# Mutating a minibinder against AlpA

The target is the DNA-binding transcriptional regulator AlpA from Micromonosporaceae, or possibly one domain of it.

Target sequence: MAELPPPDELVGAQEIGKLLGTAKGRTKQLMASRTFPEPYVRLAGGGVWLKSEVMAWAAKHRRPRPGSDEDDQA

Starting binder sequence: SNEPISEKEYKRKRPKARKLIKEIKKLAKEKGLEGSPIVPPDIVDDMEASVEAPPSSITSDDFKKAIAIAKLMLKAIKKLQ

This is the structural model for those sequences.
């Protein structure tokens, strides 16, 4: 198995917000979802995730649909 | 696993980790790579927090991964001219 991901596969909360297209507050809410992937590593200042896992999660849970694709009621 | 790093292990490993992070920051700045995908600034800051915060703030496994990530990041920076 791949012991270490390549460096550009590692993303923190700021980069996750960019990937999801959400402002900081919404990014925090989405990352608090029980279905959001576990961090690859939890550093003292924050978690680090795998970009591929975040994008796979987004594809399943933020499916783009006309008229209702981004802002849920929350 | 989710045990905090022991104070003994932390003190033993911390100097090397601090040196790696300082070198990453120095070389990334010199090469204009700050904020690039291989040197994301929030990850660099979080690694730095890990070597400056109390050992209760991070598990042994996560600290080992932090060192491994730092080495990988530094290797990637050095490969760029």
């Amino acid at each position: 198995m791949a012991e270490l991901p390549p460096p550009d596969e590692l993303v923190g909360a700021q980069e996750i917000g960019k990937l999801l297209g959400t402002a900081k507050g919404r990014t925090k809410q989405l990352m608090a979802s029980r279905t959001f992937p576990e961090p690859y590593v939890r550093l003292a200042g924050g978690g680090v995730w795998l970009k591929s896992e975040v994008m796979a999660w987004a594809a399943k849970h933020r499916r783009p649909r006309p008229g209702s694709d981004e802002d849920d009621q929350a | 696993s989710n045990e905090p790093i022991s104070e003994k292990e932390y003190k033993r490993k911390r100097p090397k980790a601090r040196k790696l992070i300082k070198e990453i920051k120095k070389l990334a700045k010199e090469k204009g790579l700050e904020g690039s995908p291989i040197v994301p600034p929030d990850i660099v800051d979080d690694m730095e927090a890990s070597v400056e915060a109390p050992p209760s703030s991070i598990t042994s496994d996560d600290f080992k991964k932090a060192i491994a990530i730092a080495k990988l990041m530094l290797k990637a920076i050095k490969k760029l001219q």

All structures and binding effects described here are inferred by computation, and none has been measured.

## Helix 3 and the loop before it

The first candidate is K65E. Binder K65, in helix 3, lies against target Y40 and V41 and hydrogen-bonds to the Y40 backbone. If you make K65E, predicted binding goes down, so the starting design remains the incumbent, the best design so far. Glutamate still touches both residues but bonds to the Y40 side chain instead. The likely cost is the backbone bond, since glutamate cannot replace lysine as a donor to a carbonyl.

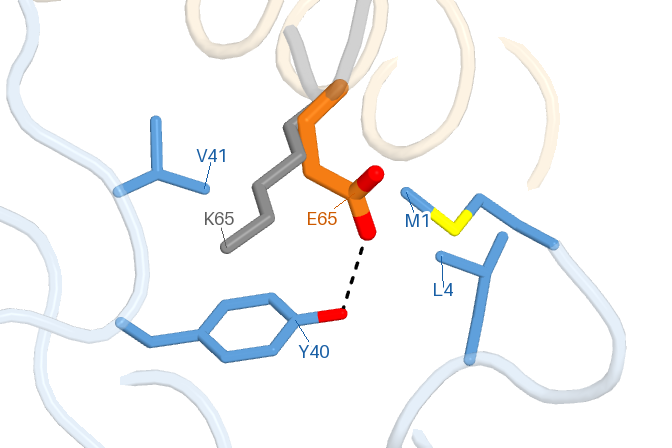
K65E beside target M1, L4, Y40 and V41, with the old side chain gray, the new one orange and target residues blue. Throughout, dashed lines are the polar contacts of just the one model drawn; only those that persist from model to model count as bonds in the text.

Next, I58Y changes a binder loop residue that rests on target L43. After I58Y, the binder is expected to show a large loss in affinity relative to the incumbent. Tyrosine gives up L43 and only grazes target R42. Its long, flat ring probably cannot settle where the compact, branched isoleucine fits.

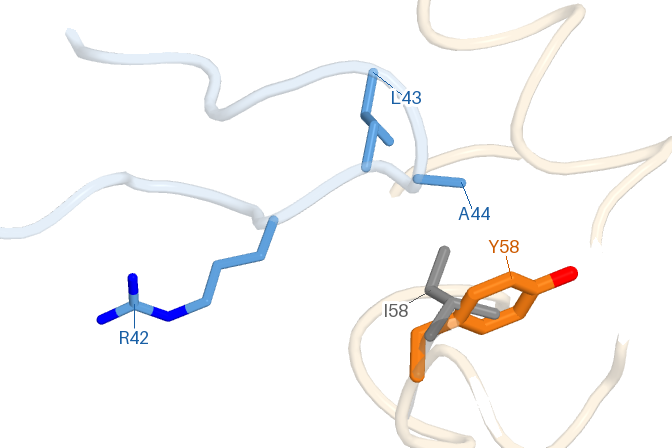
I58Y with target R42, L43 and A44.

I69Y alters a helix 3 residue that contacts target L10 and Y40. This variant is dropped, as it is predicted to bind worse. Tyrosine keeps L10 but exchanges Y40 for target P7, and binder K65 also stops packing against Y40. The larger ring may disturb the way this helix meets the target strand.

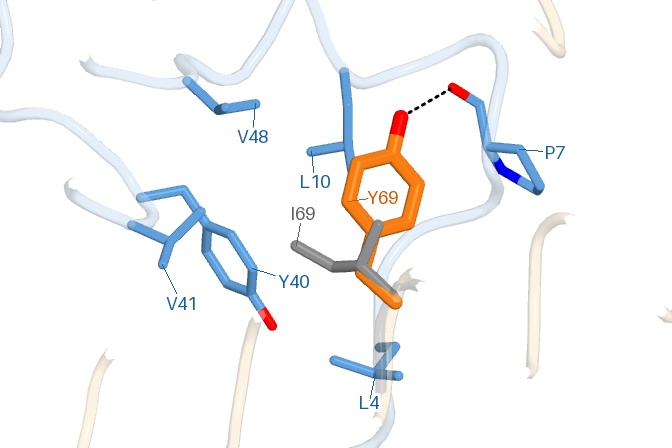
I69Y among target L4, P7, L10, Y40, V41 and V48.

A66G removes a helix 3 methyl group that only brushes target L43. If you make this mutation, computed binding stays about where it was, and the incumbent stands. Glycine is similarly peripheral to L43. The methyl apparently adds little, and glycine's tendency to loosen helices carries no evident cost here.

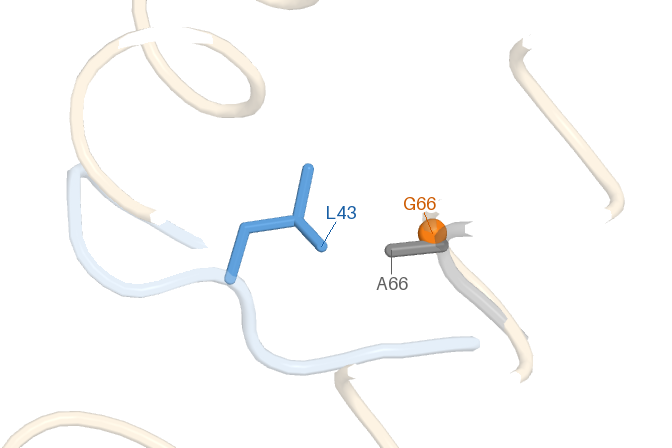
A66G with target L43.

K65P returns to the binder lysine that contacts target V41 and bonds to the Y40 backbone. After K65P, the binder shows a large predicted loss in affinity. Proline touches only V41. Binder I58 also loses target L43, while binder D62 loses target V41 and its bond to the R42 backbone. Proline lacks both lysine's reach and a backbone NH, so it plausibly distorts helix 3 as well as abandoning Y40.

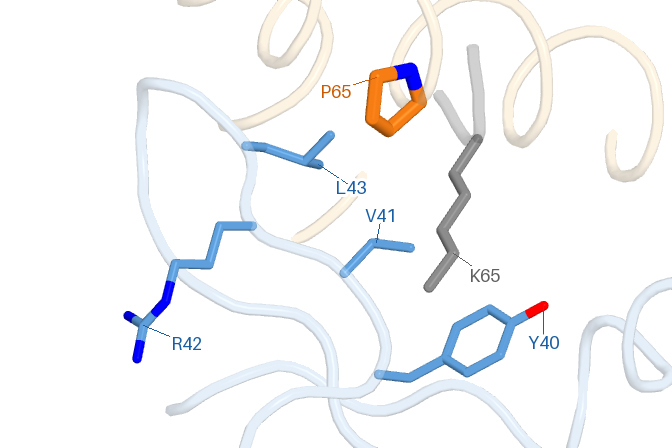
K65P alongside target Y40, V41, R42 and L43.

## Helix 2 and contacts along the target's strands

I43F replaces a helix 2 isoleucine nestled against target L10, V11 and V48. This variant is a keeper: it is predicted to bind better and becomes the incumbent. Phenylalanine leaves those partners for target L43. Binder D42 gains a bond to the target G12 backbone, and binder M73 meets target P7, although binder I38 and L72 lose target P7 and P6, respectively. The ring may help by reseating the binder, beyond any contribution from its own hydrophobic contact.

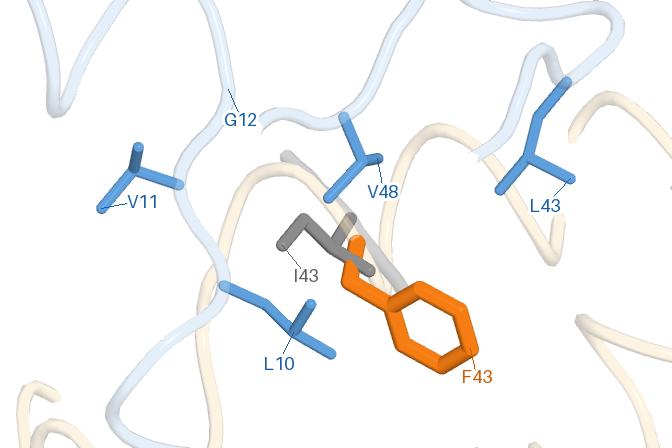
I43F among target L10, V11, G12, L43 and V48.

K65N puts a short amide in place of the binder lysine spanning target Y40 and V41. If you make K65N, modelled binding falls sharply. Asparagine holds no stable contact with the target. Taken with glutamate, which keeps the packing, and proline, which keeps only part, this suggests that the position needs both length and a hydrogen-bond donor.

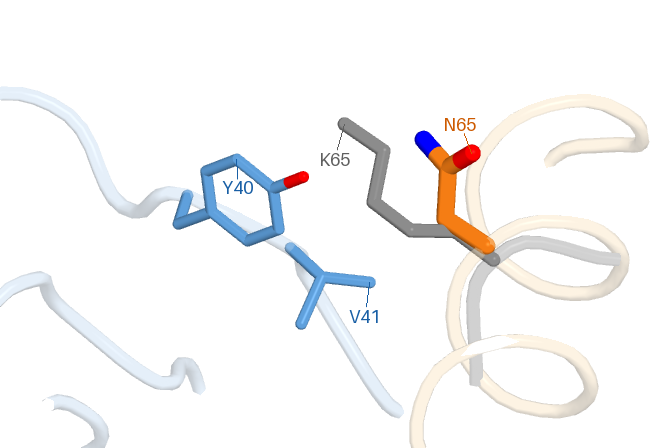
K65N with target Y40 and V41.

P41N changes the proline at the start of binder helix 2, which touches target E15. After P41N, the binder is predicted to lose affinity relative to the incumbent. Asparagine finds no lasting partner on the target. The proline ring probably supplies a small packing surface while holding the start of the helix in shape.

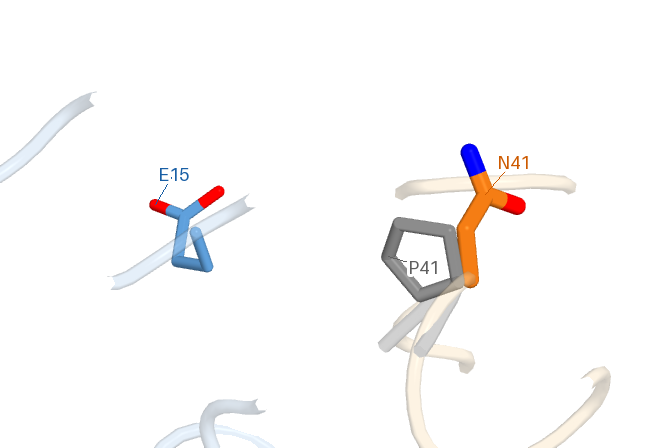
P41N with target E15.

A49E adds a charge to helix 2 where alanine meets target A44. The variant brings no clear predicted gain or loss and is set aside. Glutamate touches target A44 and G45, and binder F43 reaches target V48, but binder D42 loses its bond to the target G12 backbone. These changes may offset one another.

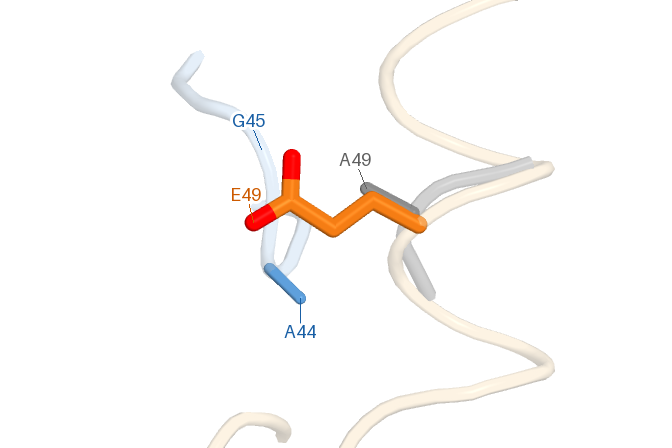
A49E beside target A44 and G45.

S57A removes a hydroxyl from a binder loop residue that skims target A44. If you make S57A, predicted binding is essentially unchanged, so serine stays. Alanine makes the same glancing approach, which suggests that the hydroxyl does little for the interface.

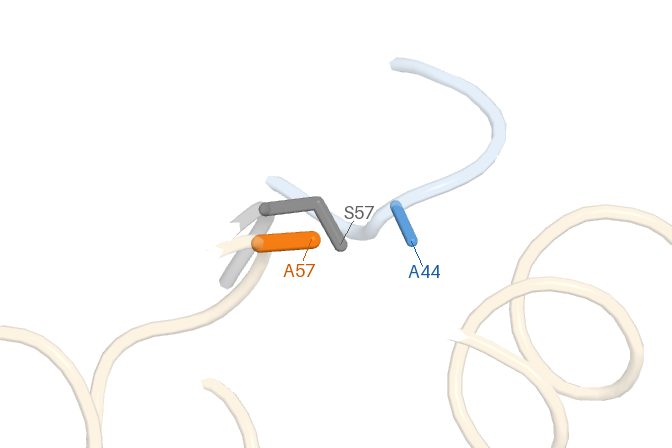
S57A with target A44.

D62V replaces a helix 3 aspartate that lies against target V41 and R42 and bonds to the R42 backbone. After D62V, computed affinity falls far below the incumbent's. Valine hardly reaches the strand, and binder K65 loses its bond to the target Y40 backbone too. Valine's side chain cannot accept a hydrogen bond, and the paired loss suggests that D62 and K65 grip the strand's edge together.

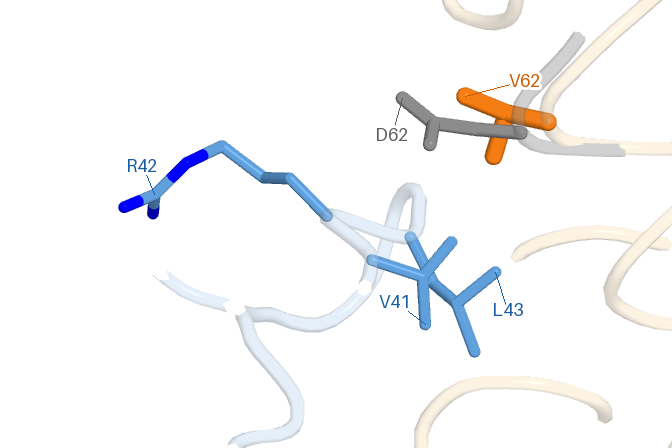
D62V alongside target V41, R42 and L43.

## The target's N-terminal prolines and its A44 turn

L72V shortens a helix 3 leucine that leans on target P7. This variant is predicted to bind about equally well and is not carried forward. Valine still reaches P7, so leucine's extra length appears to be dispensable.

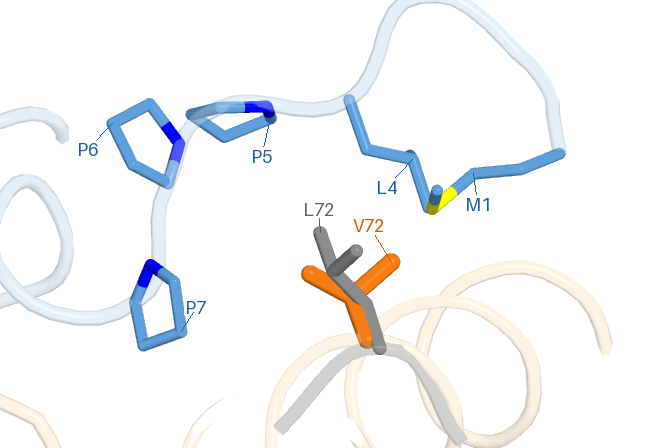
L72V near target M1, L4, P5, P6 and P7.

S50H enlarges a helix 2 serine that hydrogen-bonds to the backbone of target A44. If you make S50H, binding is expected to weaken. Histidine keeps that bond and adds contact with target L43, but binder D42 loses its bond to the target A13 backbone. Accommodating the ring may shift helix 2 enough to strain its other end.

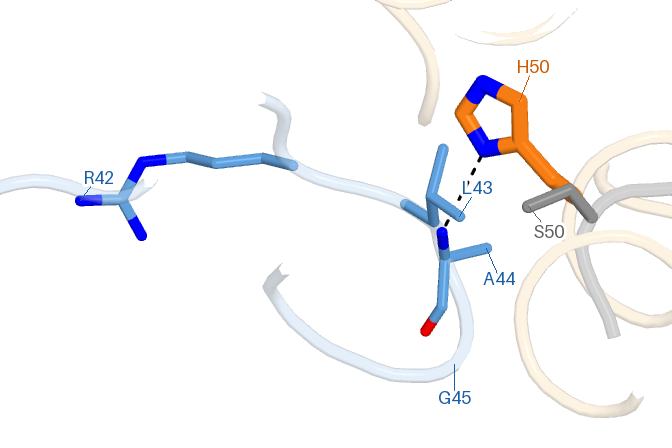
S50H beside target R42, L43, A44 and G45.

L72N puts a polar side chain in place of the binder leucine on target P7. After L72N, the binder shows a predicted gain in affinity and becomes the incumbent, now carrying I43F+L72N. Asparagine contacts target L4 and bonds to the P5 backbone, while binder I69 gains target V41. An amide can donate to a backbone carbonyl, as neither leucine's nor valine's side chain can, which may explain the gain.

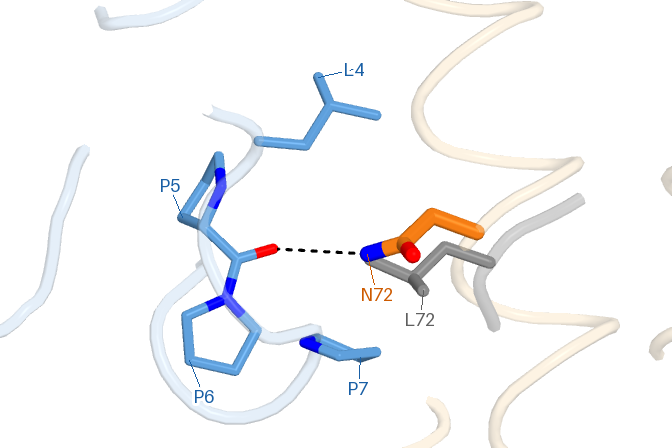
L72N near target L4, P5, P6 and P7.

D46L changes a helix 2 aspartate lying over target L43, G45 and G46. The variant is kept, with better predicted binding, and D46L joins the incumbent. Leucine has the same partners, while binder P41 and D42 pick up contacts with target E15, including a hydrogen bond from the D42 backbone. The patch under leucine offers no positive charge to compensate a buried carboxylate, so a nonpolar side chain of similar shape probably suits it better.

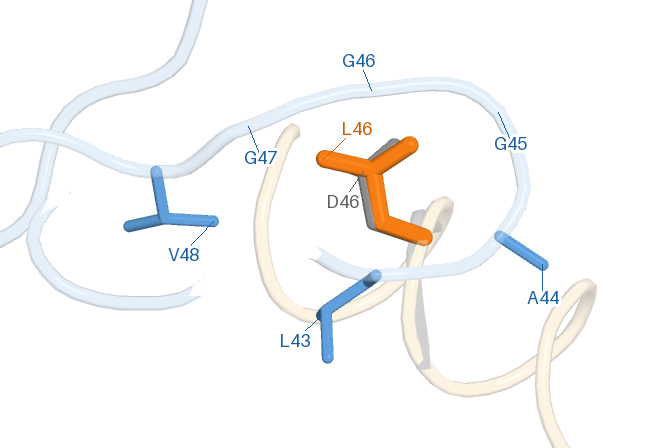
D46L against the target segment from L43 to V48.

## Helix 2 and the binder's N-terminal half

F43I restores the starting residue where the binder's phenylalanine touches target L43. If you make F43I, predicted binding goes down, so phenylalanine stays. Isoleucine recovers target L10, V11 and V48, and binder I69 regains L10. However, binder P40 loses target P7 and L10, and binder P41 loses target E15. This supports the inference that the ring helps by positioning its neighbors.

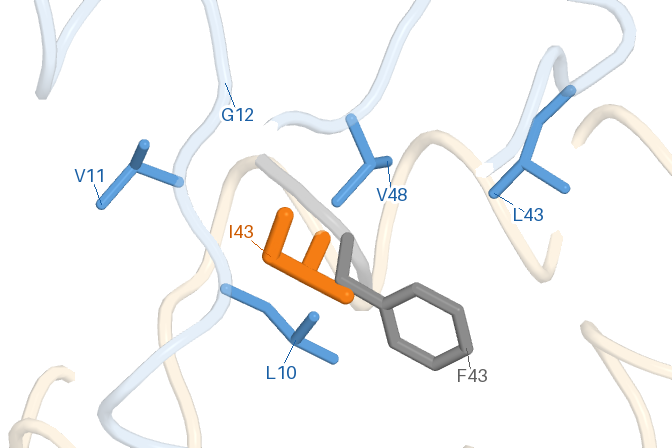
F43I among target L10, V11, G12, L43 and V48.

I38L moves the branch point of a binder loop side chain at the fringe of target P7 and D8. After I38L, modelled affinity is roughly level with the incumbent's, and isoleucine is retained. Leucine stays just as marginal, so the exact shape probably matters little.

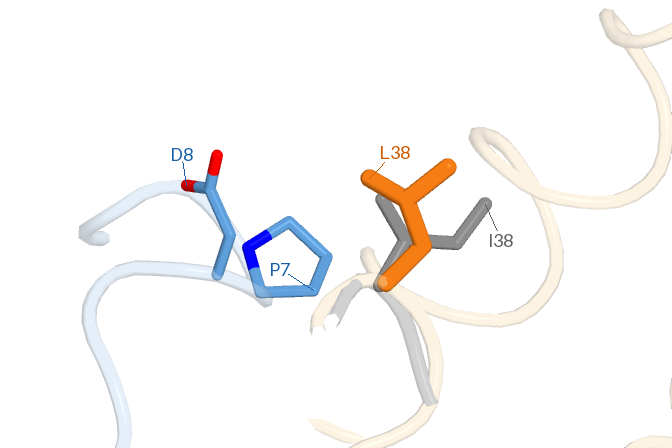
I38L with target P7 and D8.

K8A trims a lysine in binder helix 1 that has no persistent target contact. The variant offers no appreciable predicted gain or loss and is not adopted. Alanine makes no contact either, as suits a position away from the interface.

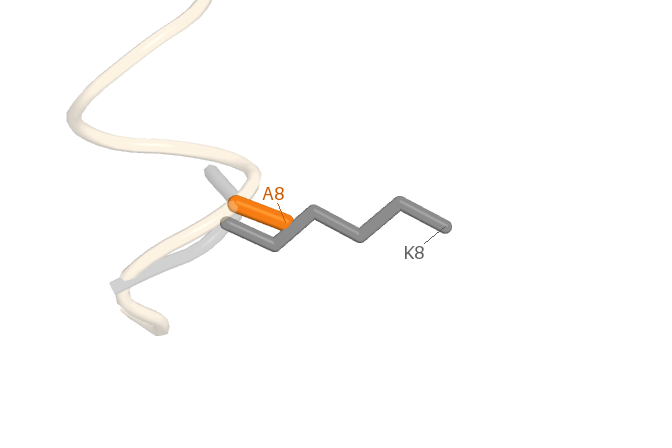
K8A, with no target residue close enough to be drawn.

## The whole interface

The best design overall carries I43F+D46L+L72N. It is predicted to bind far better than the starting binder, and its interface is modelled with confidence.

Final binder sequence: SNEPISEKEYKRKRPKARKLIKEIKKLAKEKGLEGSPIVPPDFVDLMEASVEAPPSSITSDDFKKAIAIAKNMLKAIKKLQ

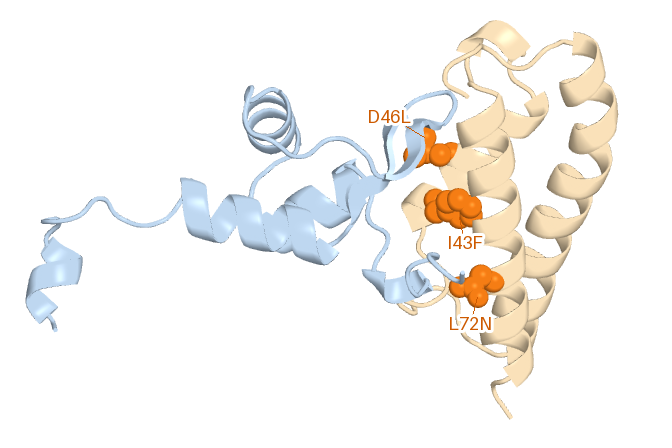
The final complex, with the target pale blue, the binder pale orange and the side chains of I43F+D46L+L72N as orange spheres.

The predictions favor a binder that hydrogen-bonds to this target's exposed backbone. Along the strand, that means a long donor, binder K65, for target Y40 and an acceptor, binder D62, for target R42. Binder S50 supplies a small polar group for target A44, and binder D42, which was never mutated, meets the backbone of target A13 to E15. At binder position 72, an amide is favored near target L4, although its bond to target P5 does not persist in the final model.

Around target L43, the predictions favor hydrophobic side chains of particular shapes: phenylalanine at binder position 43, leucine at 46 and isoleucine at 58. Binder I69 suits target Y40 and V41, and the rigid binder P41 suits the approach to target E15. The mutations tried at binder positions 8, 38, 49, 57 and 66 make little predicted difference.

On the binder, the predictions argue against bulky rings at 50, 58 and 69, a carboxylate at 46, asparagine at 41, and replacements at 62 or 65 that give up the bonds to the target's backbone.